# Reading a Barrel Wall: What a Small Helical Binder Needs

Start with the surface to be covered. The target is a bacterial acyloxyacyl hydrolase, an enzyme that removes fatty acyl chains from lipopolysaccharide. The binder lies against a wall of strands rich in greasy side chains: Phe79, Tyr81, Leu84, Val86, Val88, Val111 and Phe123. Ser109 and His125 add polar spots, and around the edge sit charged residues such as Asp55, Lys82, Arg83 and Glu139.

Target sequence: MYRKLIKLSILTAMSSVLATEQFLPHLEIYTGGYNVLRSENYFMVGLNYTLKQYDYFSVETGGFISDKDMYYLHIGPRFTYKRLFVSVGPGYYHQGQGLDLGRDLEFKSEVGLKITKNLHIGFFHLSNAGTDDYNPGTEAAYIGFSGF

The binder is a 94-residue helical miniprotein. Its second and third helices supply most of the contacts, and the first helix reaches the target's Tyr81.

Starting binder sequence: DDDDDDDDDDEAREVIAEAIELARKVAEKAKKDGDDGDDEEALAGLIILAILQMAKPKGNVRAARIALAIIRAALDDDDDDFFDFLDDDDDDDN

This is the structural model for those sequences.
């Protein structure tokens, strides 16, 4: 029995390596704080994936999960110049039991700084852009990892 | 007098003016680098748009100032040798 478990574990590890090698150059993982400019803030973990890359421009998609069943999904352009990146785009926000941002449609505005090839920081703002009367907005700050 | 309720508006205008200044610096740097500036003008527009979106809600001037500080740090590139060190590829022989 345990010889079969060892063989299964090896096969699983090999499959995981092969799968990640195909997608790793396009993947960013990040963690940080959500609603960080307020006293009540939350932990978040997110992913970002490059759908298409051009010269200074890319189309990115991704999102995060946070406490109280909050999550966010987005898509939009990112421009990168040296260490700077800036992105904007629409997304879908699920409030869960957490922050009320006015509606599910939330636009992300993001700036960030590449520290090394594999490490960056980012800061973004969510807003429904006034499409609802209640638009408090929120901010998040994170450390991101990429270029595996 | 227009100072009483204009303090928040003055801060927002100041932050937006700083974003426009940074956008101008991006375009000027593209000229120095000999670039056509098309992509850098798009980046300048995105900087202005992102800061405008952050600064519009009352009380979010702090968020916009944080974003500007990150942009300034990323554009103040006297320390470009840090990435050259990590790349360990410094052969610039043209």
């Amino acid at each position: 029995m345990y010889r079969k478990l060892i063989k299964l574990s090896i096969l699983t590890a090999m499959s995981s390596v092969l799968a990640t090698e195909q997608f790793l150059p396009h993947l960013e993982i990040y963690t940080g704080g959500y609603n960080v400019l307020r006293s009540e803030n939350y932990f978040m973990v997110g992913l970002n994936y490059t759908l298409k890359q051009y010269d200074y421009f890319s189309v990115e998609t991704g999102g995060f999960i946070s406490d109280k069943d909050m999550y966010y999904l987005h898509i939009g352009p990112r421009f990168t110049y040296k260490r700077l990146f800036v992105s904007v785009g629409p997304g879908y926000y699920h409030q869960g039991q957490g922050l009320d941002l006015g509606r599910d449609l939330e636009f992300k505005s993001e700036v960030g700084l590449k520290i090394t090839k594999n490490l960056h920081i980012g800061f973004f703002h969510l807003s429904n852009a006034g499409t609802d009367d209640y638009n408090p907005g929120t901010e998040a700050a994170y450390i991101g990892f990429s270029g595996f | 007098d227009d100072d009483d309720d204009d303090d928040d508006d003055d801060e927002a205008r100041e932050v937006i003016a700083e974003a426009i200044e940074l956008a101008r610096k991006v375009a000027e740097k593209a000229k120095k680098d000999g670039d056509d500036g098309d992509d850098e003008e798009a980046l300048a527009g995105l900087i202005i748009l992102a800061i405008l979106q952050m600064a519009k809600p009352k009380g979010n001037v702090r968020a916009a100032r944080i974003a500007l500080a990150i942009i300034r740090a990323a554009l103040d590139d006297d320390d470009d040798d840090f990435f050259d060190f990590l790349d360990d590829d410094d052969d610039d022989d043209n």

Structures and outcomes alike are computed, never measured: each verdict reflects a predicted interface, not a binding experiment. Each mutant is compared with the running best, which at first is the starting design.

## Serine in place of Pro57

Q: Pro57 sits in the binder's loop between the second and third helices. What happens when serine replaces it?

A: The substitution is predicted to be harmless, with no real change, and the running best stays as it is. Proline only grazes the target's His125, and serine makes no lasting contact. Little is there to lose, which probably explains the even result.

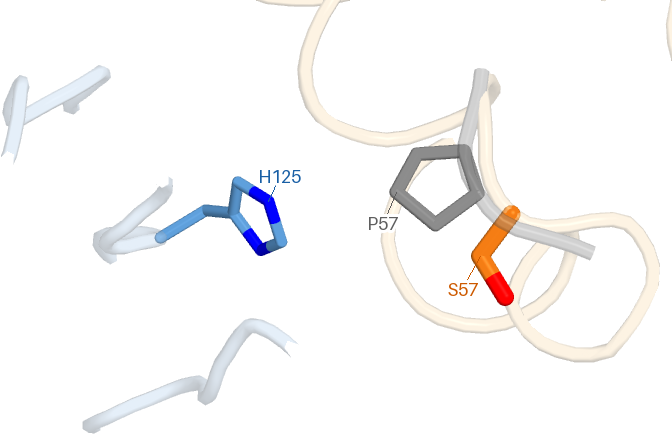
Serine in place of the binder's Pro57, near the target's His125, with the old side chain gray, the new one orange and the target blue. In every panel, a dashed line is a polar contact in that particular model; only those that persist from model to model count as bonds in the text.

## Aspartate in place of Ala42, aspartate in place of Gln53, glutamate in place of Ala67

Q: Two of these positions are in the second helix and Ala67 is in the third. Can they take three acids at once?

A: This mutant is expected to hurt badly, and it is set aside. Before the change, Ala42 rests on the target's Phe79, Ala67 on Val111, and Gln53 lightly meets Ser109 and His125. Afterwards the model offers no placement to trust. Negative charge suits greasy Phe79 and Val111 poorly, a likely reason, though the three effects cannot be separated.

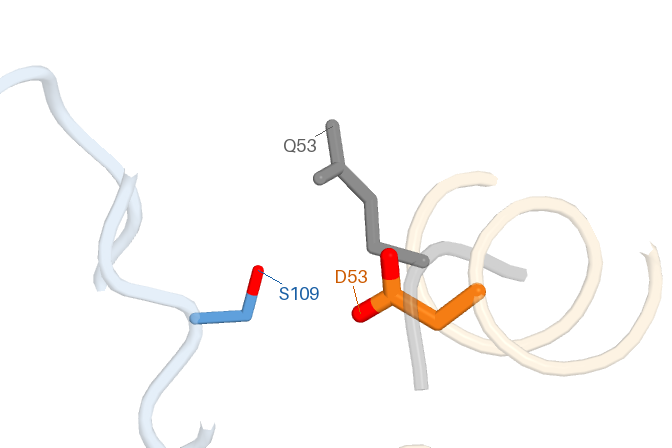
Aspartate in place of the binder's Gln53, laid onto the earlier design's pose, near the target's Ser109.

## Glutamate in place of Asp33, arginine in place of Pro57, valine in place of Ile71

Q: One change falls in the first helix, one in the loop and one in the third helix. Does the set pay off?

A: It is predicted to destabilize the complex, and the running best is kept. Asp33 had a hydrogen bond to the target's Tyr81, and Ile71 lay against Leu84 and Val111. The new pose is too uncertain to show what replaces them. Valine's smaller greasy surface may contribute, but no single substitution can be blamed.

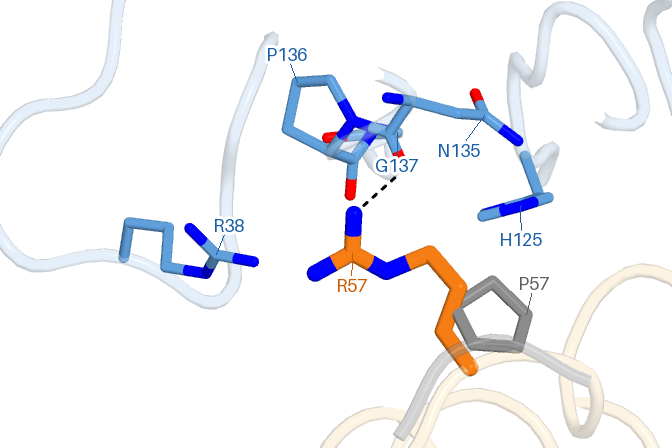
Arginine in place of the binder's Pro57, with the target's Arg38, His125, Asn135, Pro136 and Gly137.

## Arginine in place of Ala50

Q: Ala50 is a small residue in the middle of the second helix. Is there room for a long, charged one?

A: Arginine is predicted to be severely harmful here, so alanine stays. Alanine comes only lightly against the target's Val86 and Ser109, and the arginine mutant has no reliable pose. The likely problem is bulk and charge arriving where a tiny side chain sat.

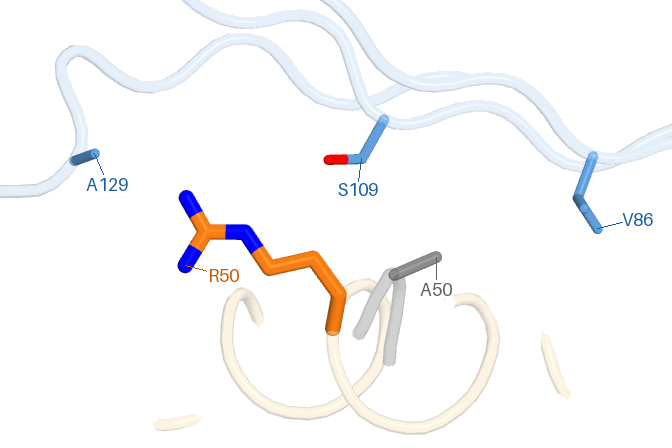
Arginine in place of the binder's Ala50, with the target's Val86, Ser109 and Ala129.

## Aspartate in place of Met54

Q: Met54 lies near the end of the second helix. Can a short acid do its job?

A: No: a large loss is predicted, and the mutant is not carried forward. Methionine covers the target's Ser109, Phe123 and His125, whereas the aspartate version cannot be placed with confidence. Aspartate is shorter and charged, so it probably cannot replace the greasy cover over Phe123.

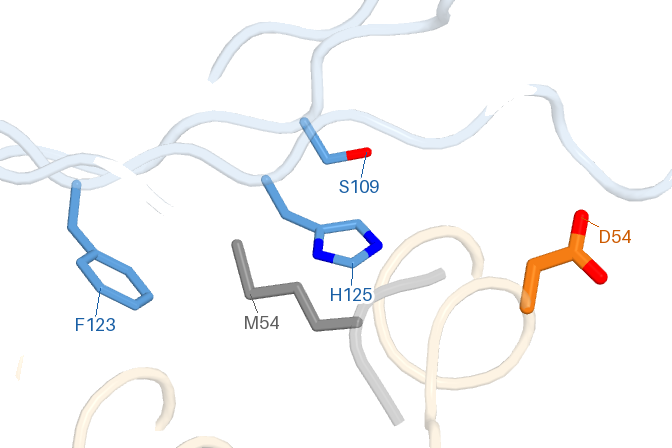
Aspartate in place of the binder's Met54, laid onto the earlier design's pose, with the target's Ser109, Phe123 and His125.

## Methionine in place of Ala30, serine in place of Pro57, asparagine in place of Asp91

Q: The loop serine returns, now with a larger residue in the first helix and a neutral one near the chain's end. What does the combination do?

A: It is predicted to stabilize the complex, and it becomes the running best. Met30 now covers the target's Tyr56 and Tyr81, which Ala30 did not reach. Ser57 hydrogen-bonds to His125, while position 91 touches nothing before or after. The added greasy surface at Met30 is a plausible source of the gain, especially as serine alone made no difference earlier, but the trio was tested together.

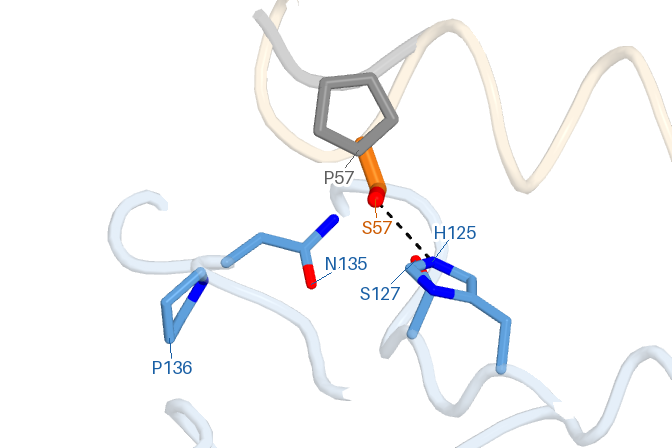
Serine in place of the binder's Pro57, with the target's His125, Ser127, Asn135 and Pro136.

## Valine in place of Ile47

Q: Ile47 is in the second helix. Does trimming it slightly matter?

A: Yes, the substitution is expected to hurt, and isoleucine is retained. Isoleucine skims the target's Leu84 and Val86; valine reaches only Val86, and neighboring Leu46 also loses Val86. A new salt bridge between the binder's Asp77 and the target's Arg83 does not rescue the prediction. Valine's smaller size probably costs some greasy contact.

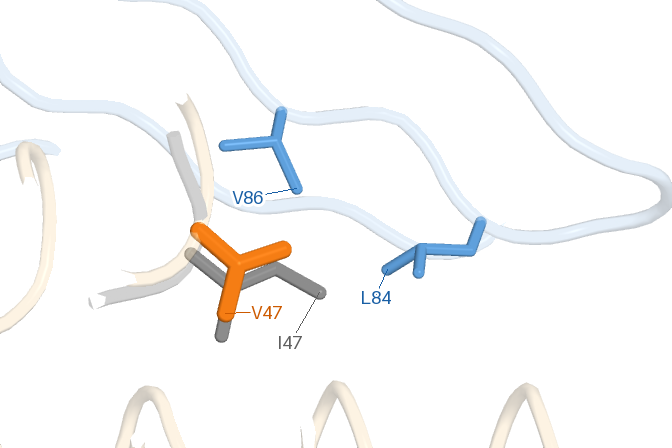
Valine in place of the binder's Ile47, with the target's Leu84 and Val86.

## Tryptophan in place of Ile70

Q: Ile70 sits in the third helix. Would a much larger aromatic residue grip better?

A: Tryptophan is predicted to be harmful, so the running best does not change. Yet it touches more of the target: besides Val111, Gly112 and Phe123, which isoleucine already met, it adds Leu113, Ile121 and Gly122. The binder's Ala42 does lose Phe79. Contacts alone do not explain the drop; tryptophan's bulk may be a poor fit.

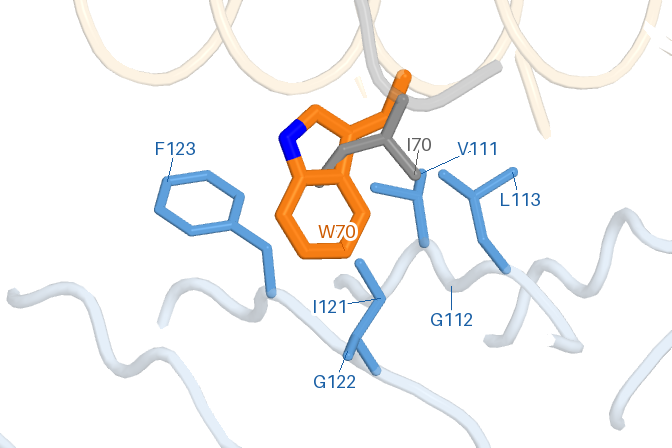
Tryptophan in place of the binder's Ile70, with the target's Val111, Gly112, Leu113, Ile121, Gly122 and Phe123.

## Lysine in place of Ala50

Q: Back to the middle of the second helix. Does lysine, another long and positive residue, fit there?

A: Lysine is expected to hurt a great deal, and alanine remains. The whole pose shifts. Alanine's light touches on the target's Val86, Val88 and Ser109 vanish, Asp39 leaves Tyr56, and Leu43 leaves Tyr81. A long, charged side chain seems to have no comfortable place against this patch.

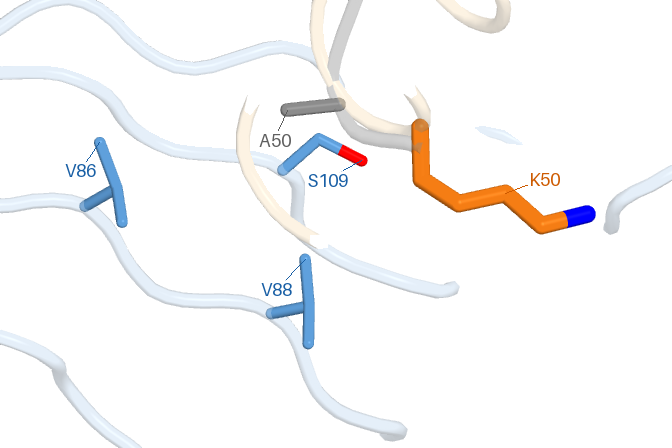
Lysine in place of the binder's Ala50, with the target's Val86, Val88 and Ser109.

## Lysine in place of Ile70

Q: Position 70 again, in the third helix. What if its side chain carries a charge?

A: The complex is predicted to be strongly destabilized, and the mutant is dropped. Isoleucine lies against the target's Val111, Gly112 and Phe123; with lysine, no dependable pose remains to inspect. Putting a positive charge against Val111 and Phe123 is the likely fault.

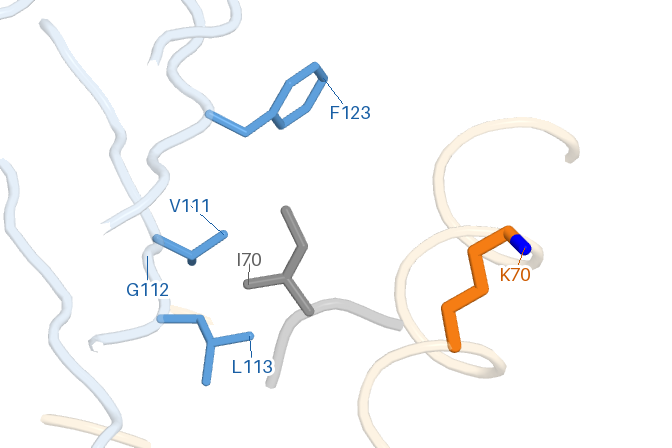
Lysine in place of the binder's Ile70, laid onto the earlier design's pose, with the target's Val111, Gly112, Leu113 and Phe123.

## Histidine in place of Ala50

Q: Histidine is shorter than lysine or arginine. Is that enough for position 50 in the second helix?

A: It is not; the substitution is predicted to be very harmful, and alanine holds its place. Histidine does settle against the target's Ser109 and Glu110. Meanwhile Leu46 loses Val86, Leu49 loses Val88 and Met54 loses Ser109. The larger ring may be crowding out its helix neighbors.

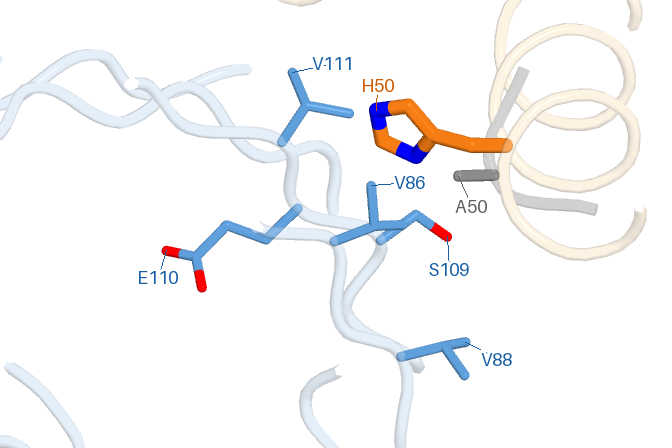
Histidine in place of the binder's Ala50, with the target's Val86, Val88, Ser109, Glu110 and Val111.

## Tyrosine in place of Ile47, leucine in place of Lys58, tryptophan in place of Ala67

Q: Three bulky or greasy residues enter the second helix, the loop and the third helix. Does more hydrophobic surface help?

A: Severe harm is predicted, and none of the three is kept. Lys58 had a salt bridge with the target's Glu139, which leucine cannot form. Ala67 sat on Val111, and Ile47 brushed Leu84 and Val86. The new interface cannot be read reliably. Lost charge pairing and excess bulk are both plausible causes, still entangled.

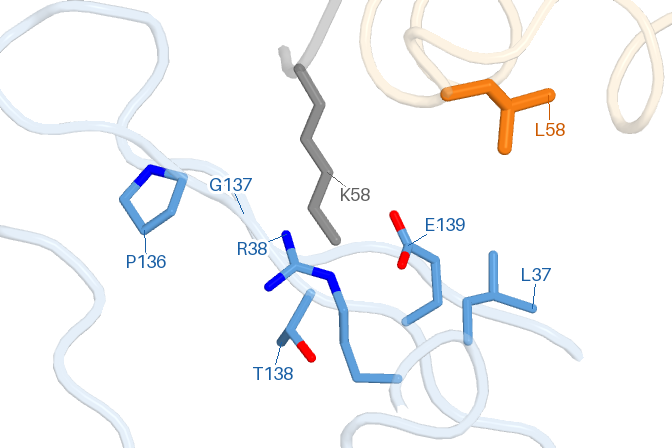
Leucine in place of the binder's Lys58, laid onto the earlier design's pose, with the target's Arg38, Pro136 and Glu139 among the residues drawn.

## Methionine in place of Leu43

Q: Leu43, in the second helix, is greasy already. Does exchanging it for methionine change anything?

A: The substitution is predicted to be helpful, and this mutant is the new running best. Leucine touches the target's Phe79, Tyr81 and Val86; methionine keeps Phe79 and picks up Leu84. Elsewhere, Asp33 now lies against Tyr81, and Phe83 meets Arg83 and Ile115. Methionine preserves the greasy character, but the contacts do not clearly show why it does better.

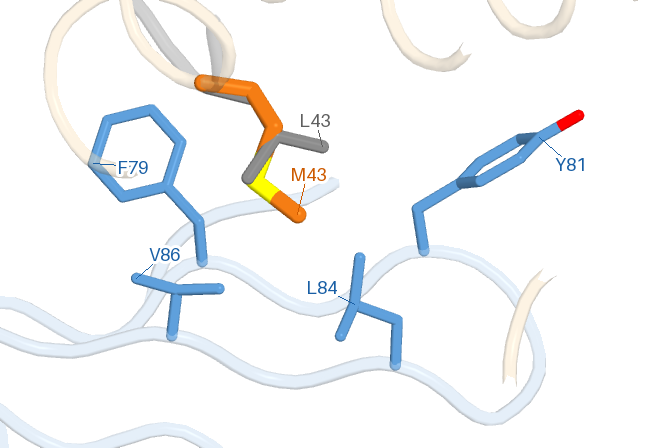
Methionine in place of the binder's Leu43, with the target's Phe79, Tyr81, Leu84 and Val86.

## Glutamate in place of Asp90

Q: Asp90 is in the acidic stretch near the chain's end. Does one more carbon matter?

A: Essentially not: the change is predicted to be harmless, and the running best stands. Neither residue touches the target, and the charge is the same. Some distant contacts do differ, with Asp77 gaining a salt bridge to the target's Arg83 while Phe83 loses its contacts there and at Ile115.

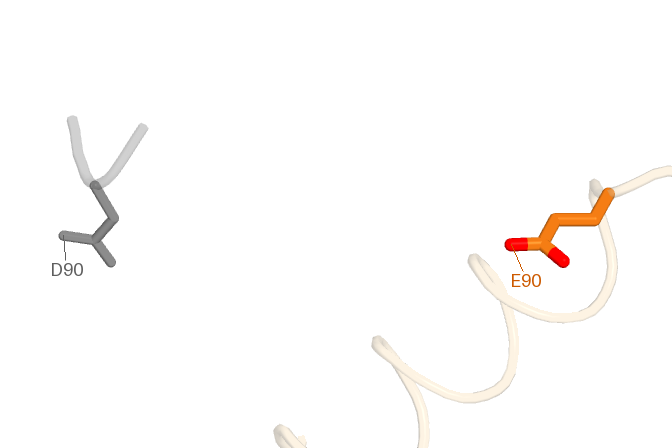
Glutamate in place of the binder's Asp90, with the old binder laid onto the new pose and no target residue close enough to be drawn.

## Threonine in place of Ile47

Q: Threonine is smaller than isoleucine and carries a hydroxyl. How does it do at position 47 in the second helix?

A: Threonine is predicted to destabilize the complex, so isoleucine stays. As with valine, the light contact with the target's Leu84 goes and only Val86 is brushed. Less greasy surface is the likely cost.

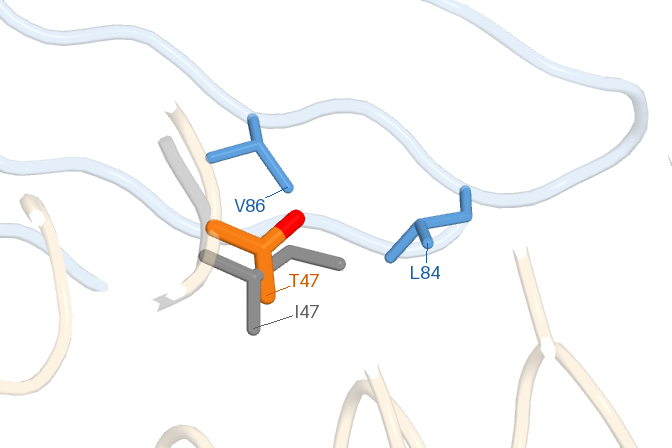
Threonine in place of the binder's Ile47, with the target's Leu84 and Val86.

## Glutamine in place of Ala50

Q: Glutamine is uncharged and can hydrogen-bond. Does that suit position 50 in the second helix?

A: The mutant is expected to hurt, though less than the arginine, lysine and histidine versions, and it is not adopted. Glutamine's side chain hydrogen-bonds to the backbone of the target's Ser87 and Glu110 and lies against Ser109. But Leu49 loses Val88 and Leu46 loses Ser87. The extra size probably costs more than the new bonds repay.

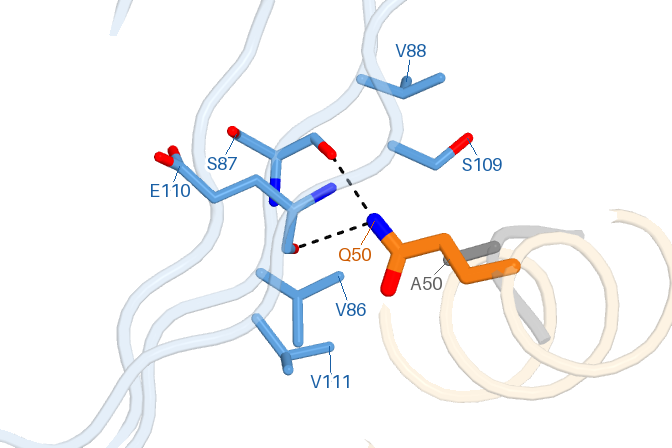
Glutamine in place of the binder's Ala50, with the target's Val86, Ser87, Val88, Ser109, Glu110 and Val111.

## Alanine in place of Met30, leucine in place of Met43, glycine in place of Lys58

Q: Two methionines revert to their starting residues, in the first and second helices, and the loop lysine becomes glycine. What follows?

A: The set is predicted to be harmful, and the running best is unchanged. Ala30 keeps the target's Tyr81 but loses Tyr56. Leu43 gives up Leu84 for Tyr81. Gly58 leaves Pro136, though its backbone hydrogen-bonds to that of Asn135. Less greasy reach at position 30 may contribute, but the shares remain unknown.

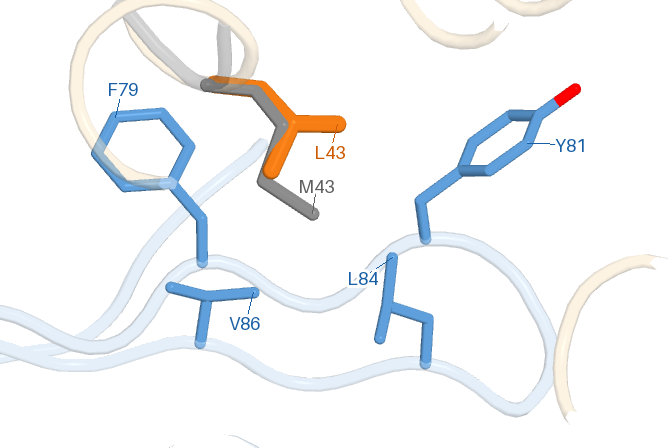
Leucine in place of the binder's Met43, with the target's Phe79, Tyr81, Leu84 and Val86.

## Glycine in place of Ala42

Q: Ala42 is in the second helix. Can removing even its single methyl group be worthwhile?

A: The prediction says it helps, and the mutant becomes the running best. Alanine rests on the target's Phe79, while glycine merely grazes it; the binder's Asp39 now leans on Phe79 too. Perhaps the smaller residue leaves room for a closer fit, though the contacts do not prove it.

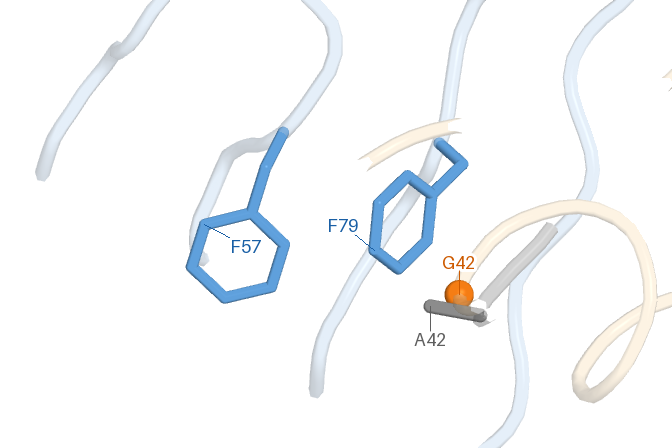
Glycine in place of the binder's Ala42, with the target's Phe57 and Phe79.

## The design that stands at the end

The glycine mutant is the overall best, predicted to be far better than the starting design. It carries Met30, Gly42, Met43, Ser57 and Asn91.

Final binder sequence: DDDDDDDDDDEAREVIAEAIELARKVAEKMKKDGDDGDDEEGMAGLIILAILQMAKSKGNVRAARIALAIIRAALDDDDDDFFDFLDDDDNDDN

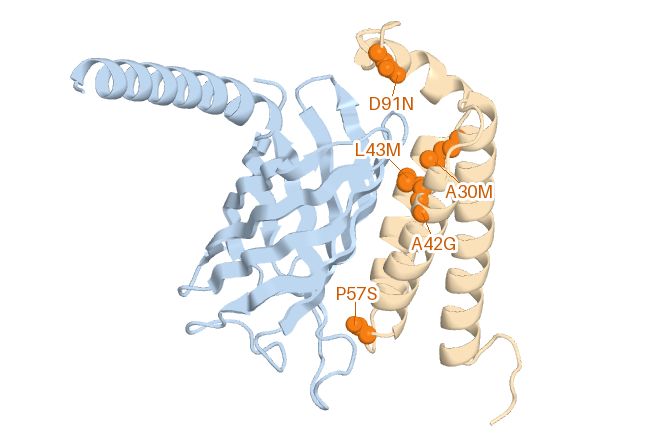
The whole final complex, with the target pale blue, the binder pale orange and the side chains that differ from the start shown as orange spheres.

## What this target wants from a binder

The predictions favor a greasy face on the second and third helices. Leu46, Ile47 and Leu49 meet the strand around Val86 and Val88, Met54 covers Phe123 and His125, and Ile70 and Ile71 lie along Val111. At position 47, isoleucine is favored over valine and threonine. At position 70 it is favored over tryptophan and, by a wider margin, lysine. Aspartate at position 54 is a change to avoid.

Small residues matter as much. Position 50 is best left as alanine, since arginine, lysine, histidine and glutamine are all predicted to hurt. Glycine is favored at position 42. Alanine looks sensible at position 67, but glutamate and tryptophan were tried there only in company.

Methionine is favored over leucine at position 43, next to Phe79. At position 30 it reaches Tyr56 and Tyr81 and probably helps, though it was never tested alone.

Around the edge, polar partners suit the target: Asp33 with Tyr81 and Lys82, Ser57 with His125, and Asn60 with Glu139. Their separate worth is untested, except that serine at position 57 made no difference by itself in the starting design. The broad advice is to match greasy with greasy, keep the tight spots small, and not to assume that more contacts mean a better predicted complex.